# A nanobody against the helix, strand and loop surface of Immunity protein 35

The nanobody covered a surface of Immunity protein 35, from a Pseudonocardia polymorphic toxin system, where a helix lay beside an exposed strand and a hydrophobic loop. All structures and binding effects described here were computed, not measured.

Target sequence: MSRTEVRRDDGELIGFVEPAPDGGGWRALAVFGAELATAPDRDSAIAEVRAAGLGVLAERWWYRDGEEWLPAAILEAAPGRVVAVVGDAAQFVGVIGNPDVAIPLTLTGPDAAALRRRAV

Starting nanobody: QVQLVESGGGSVQPGGSLRLSCVVSGYGFYIVAAGWFRQVPGKGLEWVSGIWWNIELTYYADSVKGRFTISQDNAKNTVYLQMNSLKPEDTAMYYCAADVFTDSSLRAHDYWGKGTQVTVSS

Structure prediction before any mutation:
Amino acid sequence: MSRTEVRRDDGELIGFVEPAPDGGGWRALAVFGAELATAPDRDSAIAEVRAAGLGVLAERWWYRDGEEWLPAAILEAAPGRVVAVVGDAAQFVGVIGNPDVAIPLTLTGPDAAALRRRAV
Amino acid sequence: QVQLVESGGGSVQPGGSLRLSCVVSGYGFYIVAAGWFRQVPGKGLEWVSGIWWNIELTYYADSVKGRFTISQDNAKNTVYLQMNSLKPEDTAMYYCAADVFTDSSLRAHDYWGKGTQVTVSS
């Protein structure tokens, strides 16, 4: 795989860039492989990863469950893996220790990469 | 590094109102979710309300729906709990909690305040 790691000056891994599959530019990726943005060249994609930083992990994400998009909150990320709480907004209490919580999912590989910053 | 400090507790009569505040402070942090819990001495910790920070979705325990409102001020990293129509059974120590990413971790961690007392009595 031709992904290039993007790291901060302190060495912390913050994401990846890779050529777009259709040849029309570059993809900026989060640590767990989901797309952050597309860019016309490698340096621009690196800039997109740096702009997103690790703060992107705390943003709203969306998980595809069949034909529905469910909101997701990320709790942990690694290359090719993400742990997220996924669920109906009305029942989403698990990130802060409530016993009536949605159970976290561990998503790997393509399933981790399928999380989206926007529904649809 | 990351600290949560509650304020706004106190004593009120039944039917009264209080507003709790919780300030999250520190450097290089990003809040994922925040919430309020309460504890009566001799009983377990009870979840009261939560907010999913960046999408502002809010949730409430059945016992407080319609009376309590959770909200946030993202610019101040502050979560609030407006408590109206207070009842004696709302008397408890109220704790703020938050799940937070820091610049040094790819894992969110929960942080807790030390609590603020709310007393509802005639």
């Amino acid at each position: 795989m031709s992904r290039t790691e993007v790291r901060r000056d302190d060495g912390e891994l913050i994401g990846f860039v890779e050529p777009a599959p259709d040849g029309g530019g570059w993809r900026a990726l989060a640590v767990f492989g989901a797309e952050l943005a597309t860019a016309p060249d490698r340096d621009s994609a690196i800039a997109e990863v740096r702009a997103a930083g690790l703060g992107v992990l705390a943003e709203r994400w969306w998980y595809r469950d069949g034909e529905e998009w469910l909101p997701a909150a990320i709790l942990e990320a690694a290359p090719g893996r993400v742990v997220a709480v996924v669920g109906d907004a009305a029942q989403f209490v698990g990130v802060i220790g409530n016993p009536d919580v949605a159970i976290p999912l561990t998503l790997t590989g393509p399933d981790a990469a399928a999380l989206r910053r926007r529904a649809v | 590094q990351v600290q949560l400090v509650e304020s706004g507790g106190g004593s009120v009569q039944p039917g009264g109102s209080l507003r709790l505040s919780c300030v999250v402070s520190g450097y290089g942090f990003y809040i994922v979710a925040a919430g309020w819990f309460r504890q009566v001495p001799g009983k377990g910790l009870e979840w009261v309300s939560g907010i999913w920070w960046n999408i502002e979705l809010t949730y409430y325990a059945d016992s407080v729906k319609g009376r309590f409102t959770i909200s946030q001020d993202n610019a101040k990293n502050t979560v609030y709990l407006q408590m109206n129509s207070l009842k004696p059974e709302d008397t408890a120590m109220y704790y703020c909690a938050a799940d937070v990413f820091t610049d040094s971790s790819l894992r969110a961690h929960d942080y807790w305040g030390k609590g603020t007392q709310v007393t509802v009595s005639s």

Numbering ran sequentially along each chain, without an antibody numbering scheme. Each mutant was compared with the parent, the best design so far. Residues belong to the nanobody unless identified as the target's.

## The target loop and the CDR3 contacts

Tyr59→Phe, in CDR2, left predicted affinity about the same, and the parent was kept. Tyrosine had hydrogen-bonded to the backbone of target Ala89 and lain against Ala89, Ala90, Phe92 and Val93. Phenylalanine, lacking the hydroxyl, touched only the alanines, so that bond apparently contributed little.

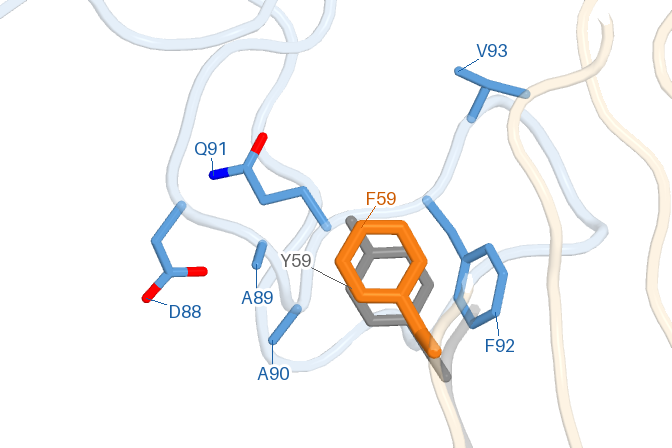
Tyr59→Phe near target Ala89, Ala90, Phe92 and Val93, with the old side chain gray, the new one orange and target residues blue. Here and below, any dashes link polar atoms that lie close in one sampled model; a bond that most other predictions lack is treated as absent in the text.

Asp99→Ile, in CDR3, raised predicted affinity and gave a new parent. Aspartate had touched only target Ile96, whereas isoleucine also reached Leu75 and Phe92. A hydrocarbon side chain probably suited this nonpolar patch better than a short carboxylate, although Asn54 lost its hydrogen bond to the backbone of target Ala58.

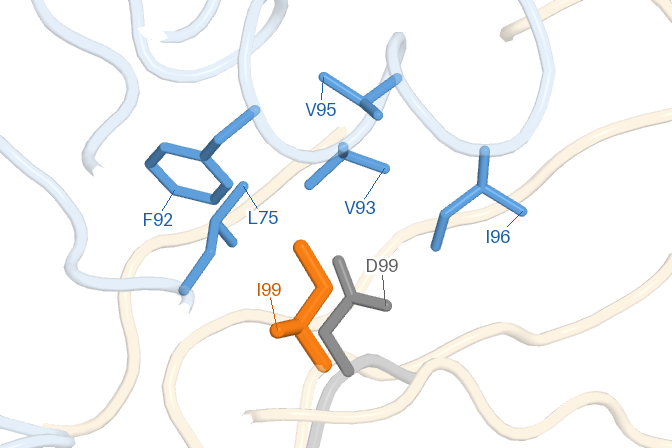
Asp99→Ile beside target Leu75, Phe92 and Ile96.

Ala33→Pro + Leu106→Gly was predicted to be severely damaging and was discarded. Ala33, in CDR1, had touched target Phe92. Leu106, in CDR3, had nestled against target Val31, Leu54 and Ala77, pairing its backbone with that of Ala77. The mutant could not be placed reliably on the target. Glycine removed a hydrophobic anchor and proline may have strained the backbone, but their effects were not separated.

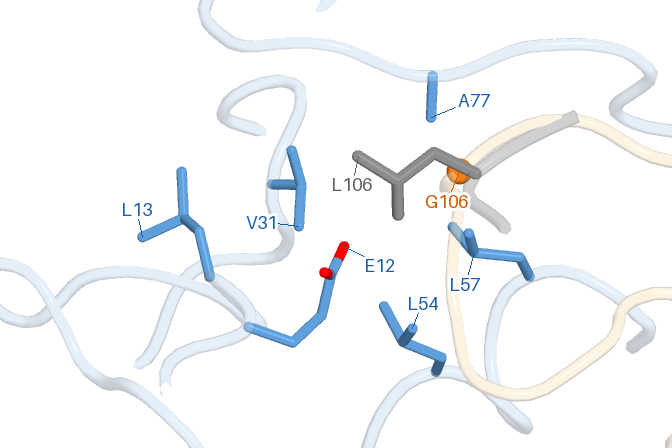
Leu106→Gly near target Val31, Leu54 and Ala77.

Val32→Gln + Tyr59→Asn + Ser104→Gly was computed to be favorable and became the parent. In CDR1, glutamine preserved valine's contact with target Ala58 and added a hydrogen bond to the backbone of target Ile74, which valine's side chain could not make. Position 59 shifted from target Ala89 to Phe92, and Gly104 in CDR3 grazed target Glu12, where serine had made no stable contact. The new bond was a plausible contributor, though this mutant alone could not assign credit.

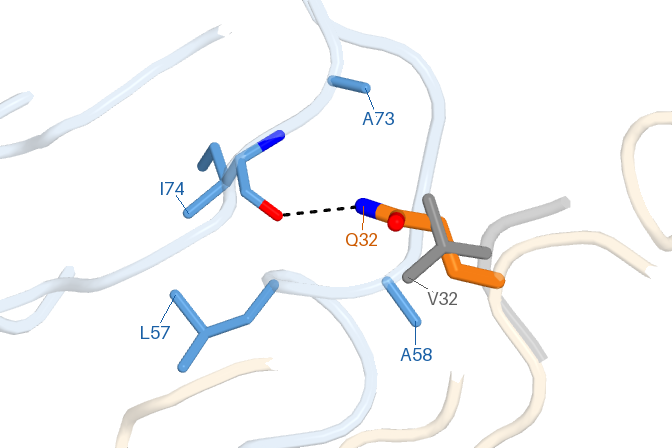
Val32→Gln beside target Ala58 and Ile74.

Asp103→Phe + Arg107→Asn + Ala108→Leu was far inferior by the score and was dropped. In the parent's CDR3, Asp103 and Arg107 had formed salt bridges with target Arg8 and Glu76, respectively, while Ala108 had paired backbone to backbone with target Leu75. No dependable binding arrangement emerged for the mutant. Losing both charges, crowding the strand with leucine, or a combination could have been responsible.

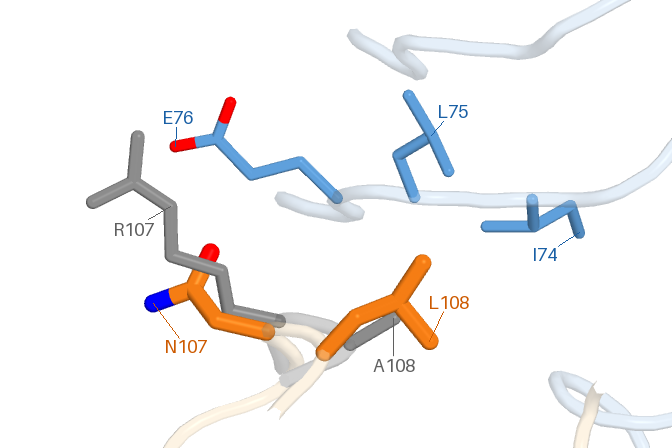
Arg107→Asn + Ala108→Leu along target Ile74, Leu75 and Glu76.

## The strand edge and its neighbors

Ala33→Ile + Asn59→Phe + Phe101→Tyr was predicted to be tolerated, without displacing the parent. Alanine had only brushed target Val93; isoleucine met Phe92, and the new ring at 59 added target Gln91 to asparagine's Phe92 contact. In CDR3, Tyr101 kept phenylalanine's packing against target Leu57, Ala58 and Ile74, traded packing against Leu75 for a backbone hydrogen bond, and also bonded to the Ile74 backbone. The cost of stripping water from the hydroxyl may have offset these bonds.

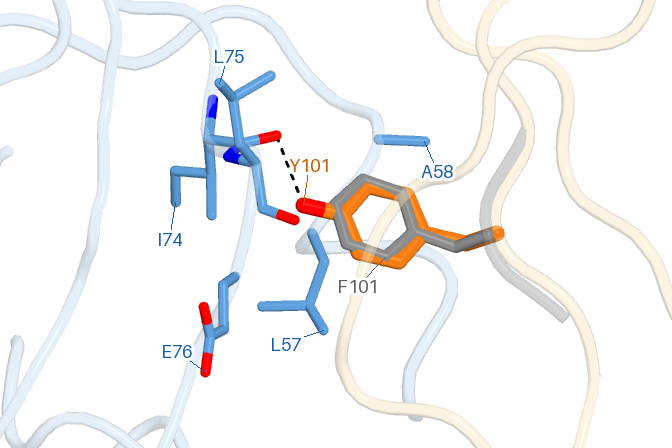
Phe101→Tyr among target Leu57, Ala58, Ile74 and Leu75.

With Gln32→Val + Asn59→Tyr + Ile99→Lys, predicted affinity fell, and the parent stayed. Tyrosine added a contact with target Ala89. Where isoleucine had now touched only target Ile96, lysine also reached Leu75 and Val95 and hydrogen-bonded to the Val95 backbone. Valine, however, gave up the bond to target Ile74, a loss that may have outweighed those additions.

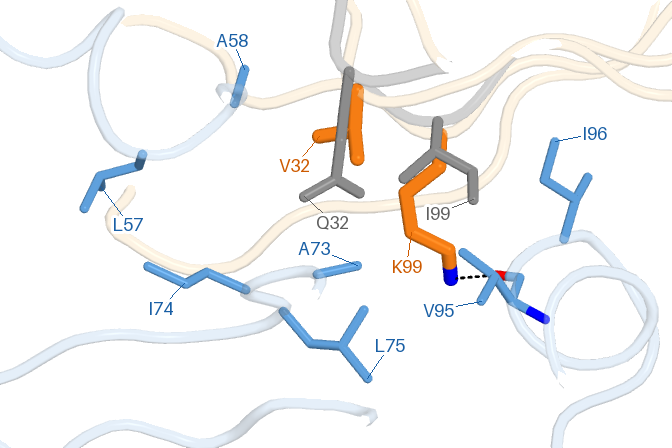
Gln32→Val + Ile99→Lys near target Ile74, Leu75, Val95 and Ile96.

Phe29→Leu + Ile55→Glu scored about level with the parent and was not retained. Neither residue at CDR1 position 29 engaged the target consistently. In CDR2, glutamate kept isoleucine's contact with target Arg60 and added a salt bridge, perhaps too exposed to water to contribute much.

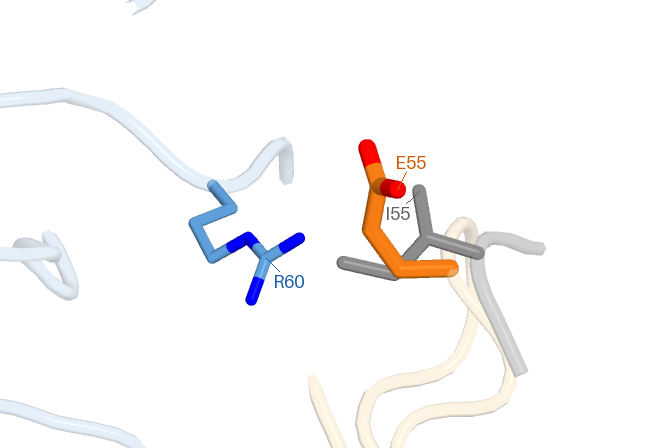
Ile55→Glu beside target Arg60.

Asn59→Tyr + Ile99→Arg was predicted to be advantageous and became the parent. Tyrosine lost asparagine's contact with target Phe92 and found no lasting replacement. Arginine extended beyond target Ile96 to Leu75 and Val95 and hydrogen-bonded to the Val95 backbone, while framework Trp112 met target Gly97. Arginine was the likelier contributor, since its long stem could cover nonpolar surface while its tip donated a hydrogen bond, but it was not tested alone.

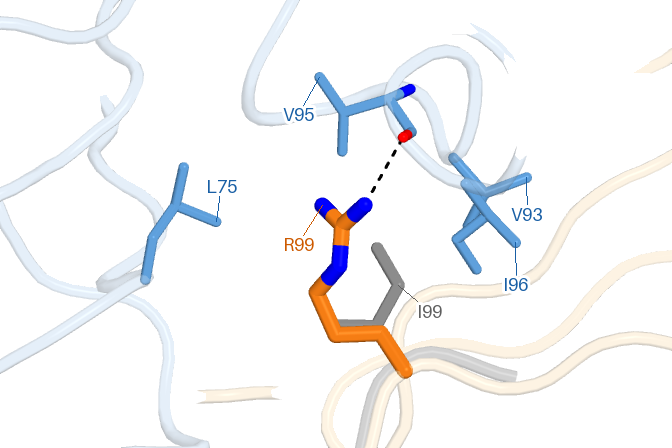
Ile99→Arg beside target Leu75, Val95 and Ile96.

## The helix face and the adjoining strand

Tyr30→Leu, in CDR1, was computed to be unfavorable and was rejected. Tyrosine had spanned target Leu54 and Gly55, whereas leucine touched only Gly55. A broad ring probably covered the helix better, especially where glycine left its surface open.

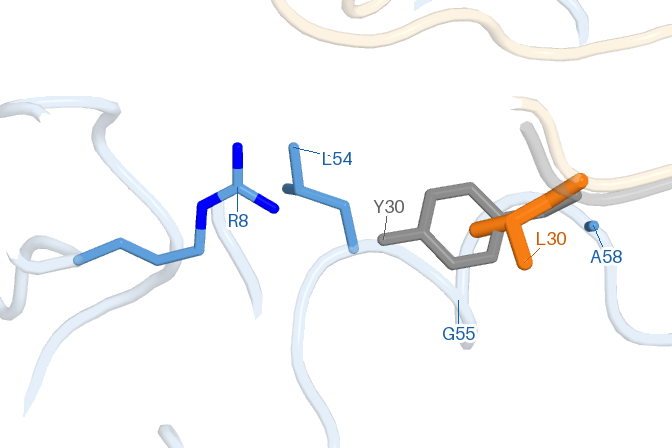
Tyr30→Leu against target Leu54 and Gly55.

Predicted affinity fell sharply with Gln32→Val alone, so glutamine was retained. Valine still touched target Ala58 but could not bond to the Ile74 backbone. Tyr30 also lost target Leu54, and Arg99 lost its packing against target Val95. This single mutation established the modelled importance of Gln32, which seemingly both satisfied the strand edge and steadied neighboring contacts.

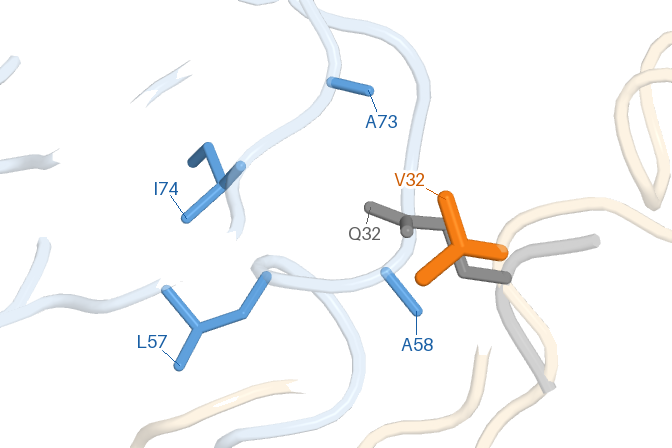
Gln32→Val near target Ala58 and Ile74.

Ile55→Glu alone was computed to be neutral, leaving the parent in place. Glutamate again added a salt bridge to the existing contact with target Arg60. Complementary charge at this position evidently offered no net advantage over hydrophobic contact.

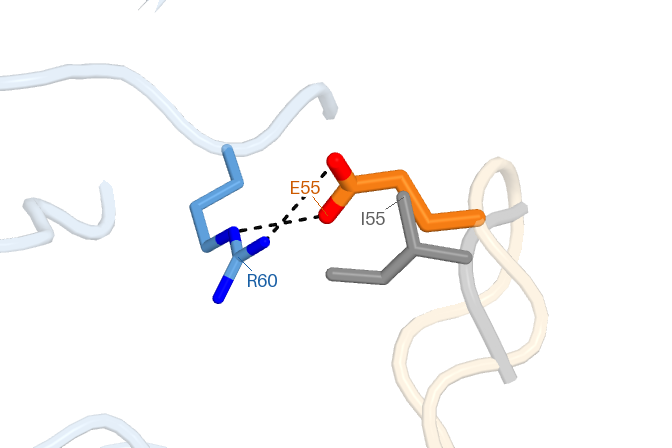
Ile55→Glu next to target Arg60.

Tyr30→Leu + Ile55→Glu + Arg99→Ile was inferior by the score and was set aside. Leu30 lost target Leu54, and Glu55 paired with target Arg60. Ile99 merely grazed target Val95, surrendering arginine's packing and hydrogen bond, and Asp110 in CDR3 lost its bond to the backbone of target Gly97. Because Tyr30→Leu was already unfavorable alone, the decline could not be pinned on position 99.

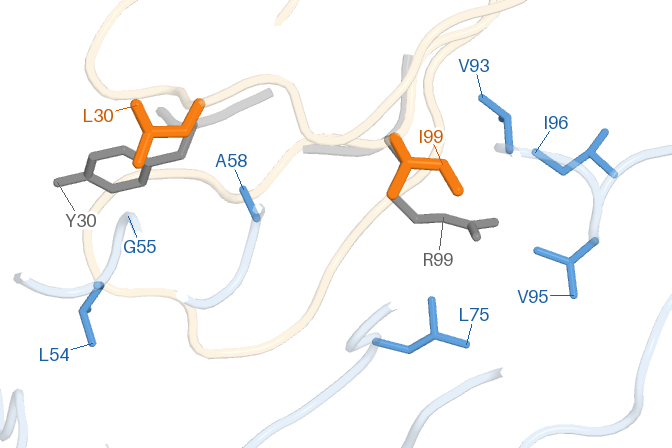
Tyr30→Leu + Arg99→Ile near target Leu54, Gly55, Val95 and Ile96.

Tyr30→Leu + Gln32→Val was predicted to be highly damaging and was not kept. Leu30 exchanged target Leu54 for Ala58 while still touching Gly55, and Val32 lacked the bond to target Ile74. The new nonpolar contact apparently could not compensate for two individually unfavorable mutations.

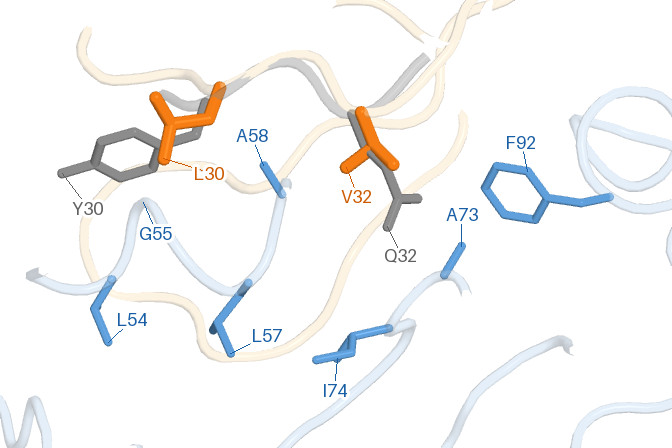
Tyr30→Leu + Gln32→Val near target Leu54, Gly55, Ala58 and Ile74.

Gln32→Val + Leu57→Lys lowered predicted affinity steeply, and the parent remained. The nanobody's Leu57, in CDR2, had only skimmed target Arg60, and lysine made no persistent contact. The bond to target Ile74 and Arg99's packing against target Val95 disappeared, as with Gln32→Val alone, which could have accounted for the result.

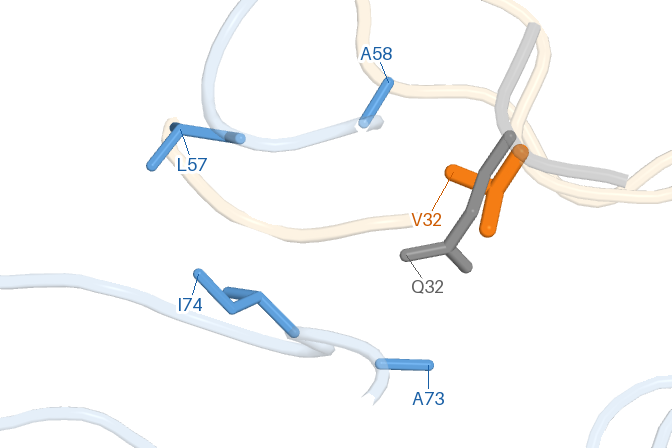
Gln32→Val beside target Leu57, Ala58 and Ile74.

Tyr30→Leu + Tyr59→Asn + Arg99→Ile was computed to be strongly unfavorable and was discarded. Leu30 again lost target Leu54, while Asn59 brushed target Gln91 where tyrosine had been disengaged. Ile99 retained only target Ile96, and Asp110 and Trp112 lost their contacts with target Ile96 and Gly97. The drop exceeded that from Tyr30→Leu alone, supporting the value of Arg99 and Tyr59 together.

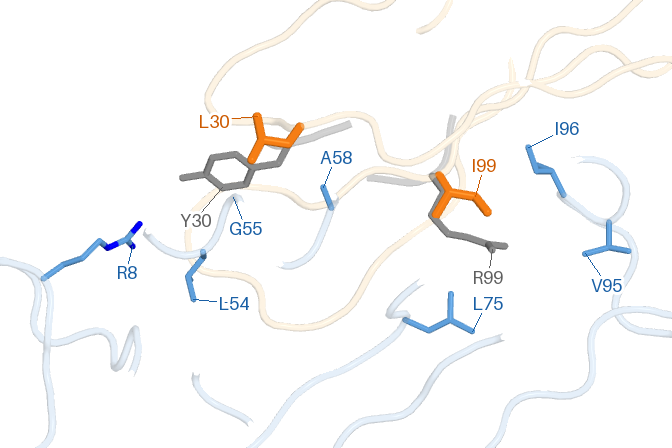
Tyr30→Leu + Arg99→Ile near target Leu54, Leu75, Val95 and Ile96.

Gln32→Val + Tyr59→Asn scored far below the parent and was rejected. Neither residue at 59 held a stable target contact, so losing glutamine's bond to target Ile74 was the simplest explanation.

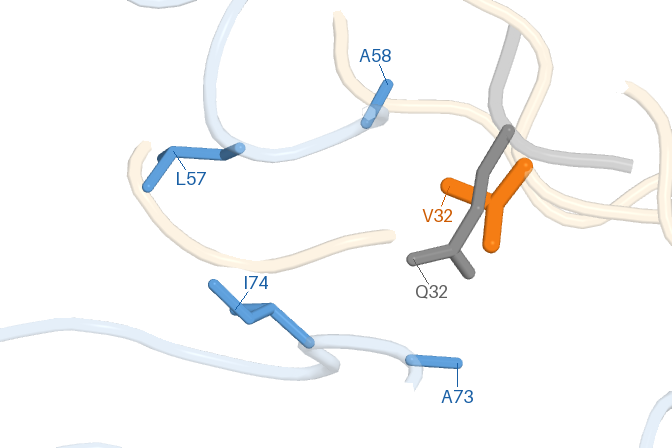
Gln32→Val by target Ala58, Ala73 and Ile74.

Predicted affinity fell with Gln32→Val + Ile55→Glu, and the parent was kept. Valine lost the bond to target Ile74 but touched Phe92 as well as Ala58, while glutamate formed its salt bridge with target Arg60. The fall was milder than with Gln32→Val alone, though the contacts did not clearly show why.

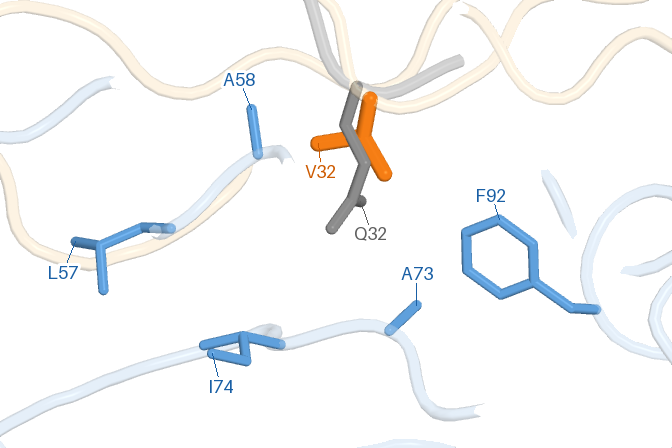
Gln32→Val near target Ala58, Ile74 and Phe92.

## The interface as a whole

The best design carried Val32→Gln + Asp99→Arg + Ser104→Gly, with position 59 back at tyrosine. It was far superior to the starting nanobody by the score, and its interface was modelled with confidence.

Best design: QVQLVESGGGSVQPGGSLRLSCVVSGYGFYIQAAGWFRQVPGKGLEWVSGIWWNIELTYYADSVKGRFTISQDNAKNTVYLQMNSLKPEDTAMYYCAARVFTDGSLRAHDYWGKGTQVTVSS

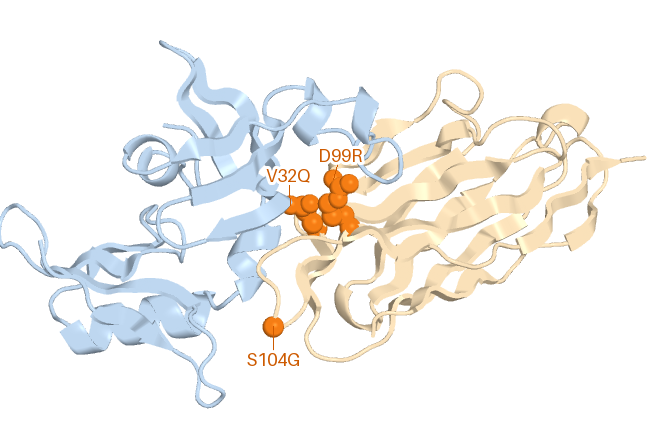
The whole complex, with the target pale blue, the nanobody pale orange and side chains that differ from the start as orange spheres.

The predictions favored side chains that combined nonpolar packing with hydrogen bonds to the target's backbone. The clearest case was Gln32, reaching target Ile74. Arg99, reaching target Val95, fitted the same pattern on less direct evidence. On the target helix, the aromatic ring of Tyr30 was preferred to leucine.

In the model, Phe101 and Leu106 supplied hydrophobic packing between the target's helix and strand, and the backbones of Leu106 and Ala108 paired with that strand. Acidic Asp103 and basic Arg107 complemented target Arg8 and Glu76. Framework Phe37, Trp47 and Trp112, together with Asp110, covered the target loop.

The predictions argued against valine at 32, leucine at 30 and the combined mutations that disrupted positions 103 and 106–108, whose individual contributions remained unresolved. Position 59 tolerated phenylalanine, and position 55 accepted either isoleucine or glutamate, showing that an extra hydrogen bond or salt bridge did not always raise predicted affinity.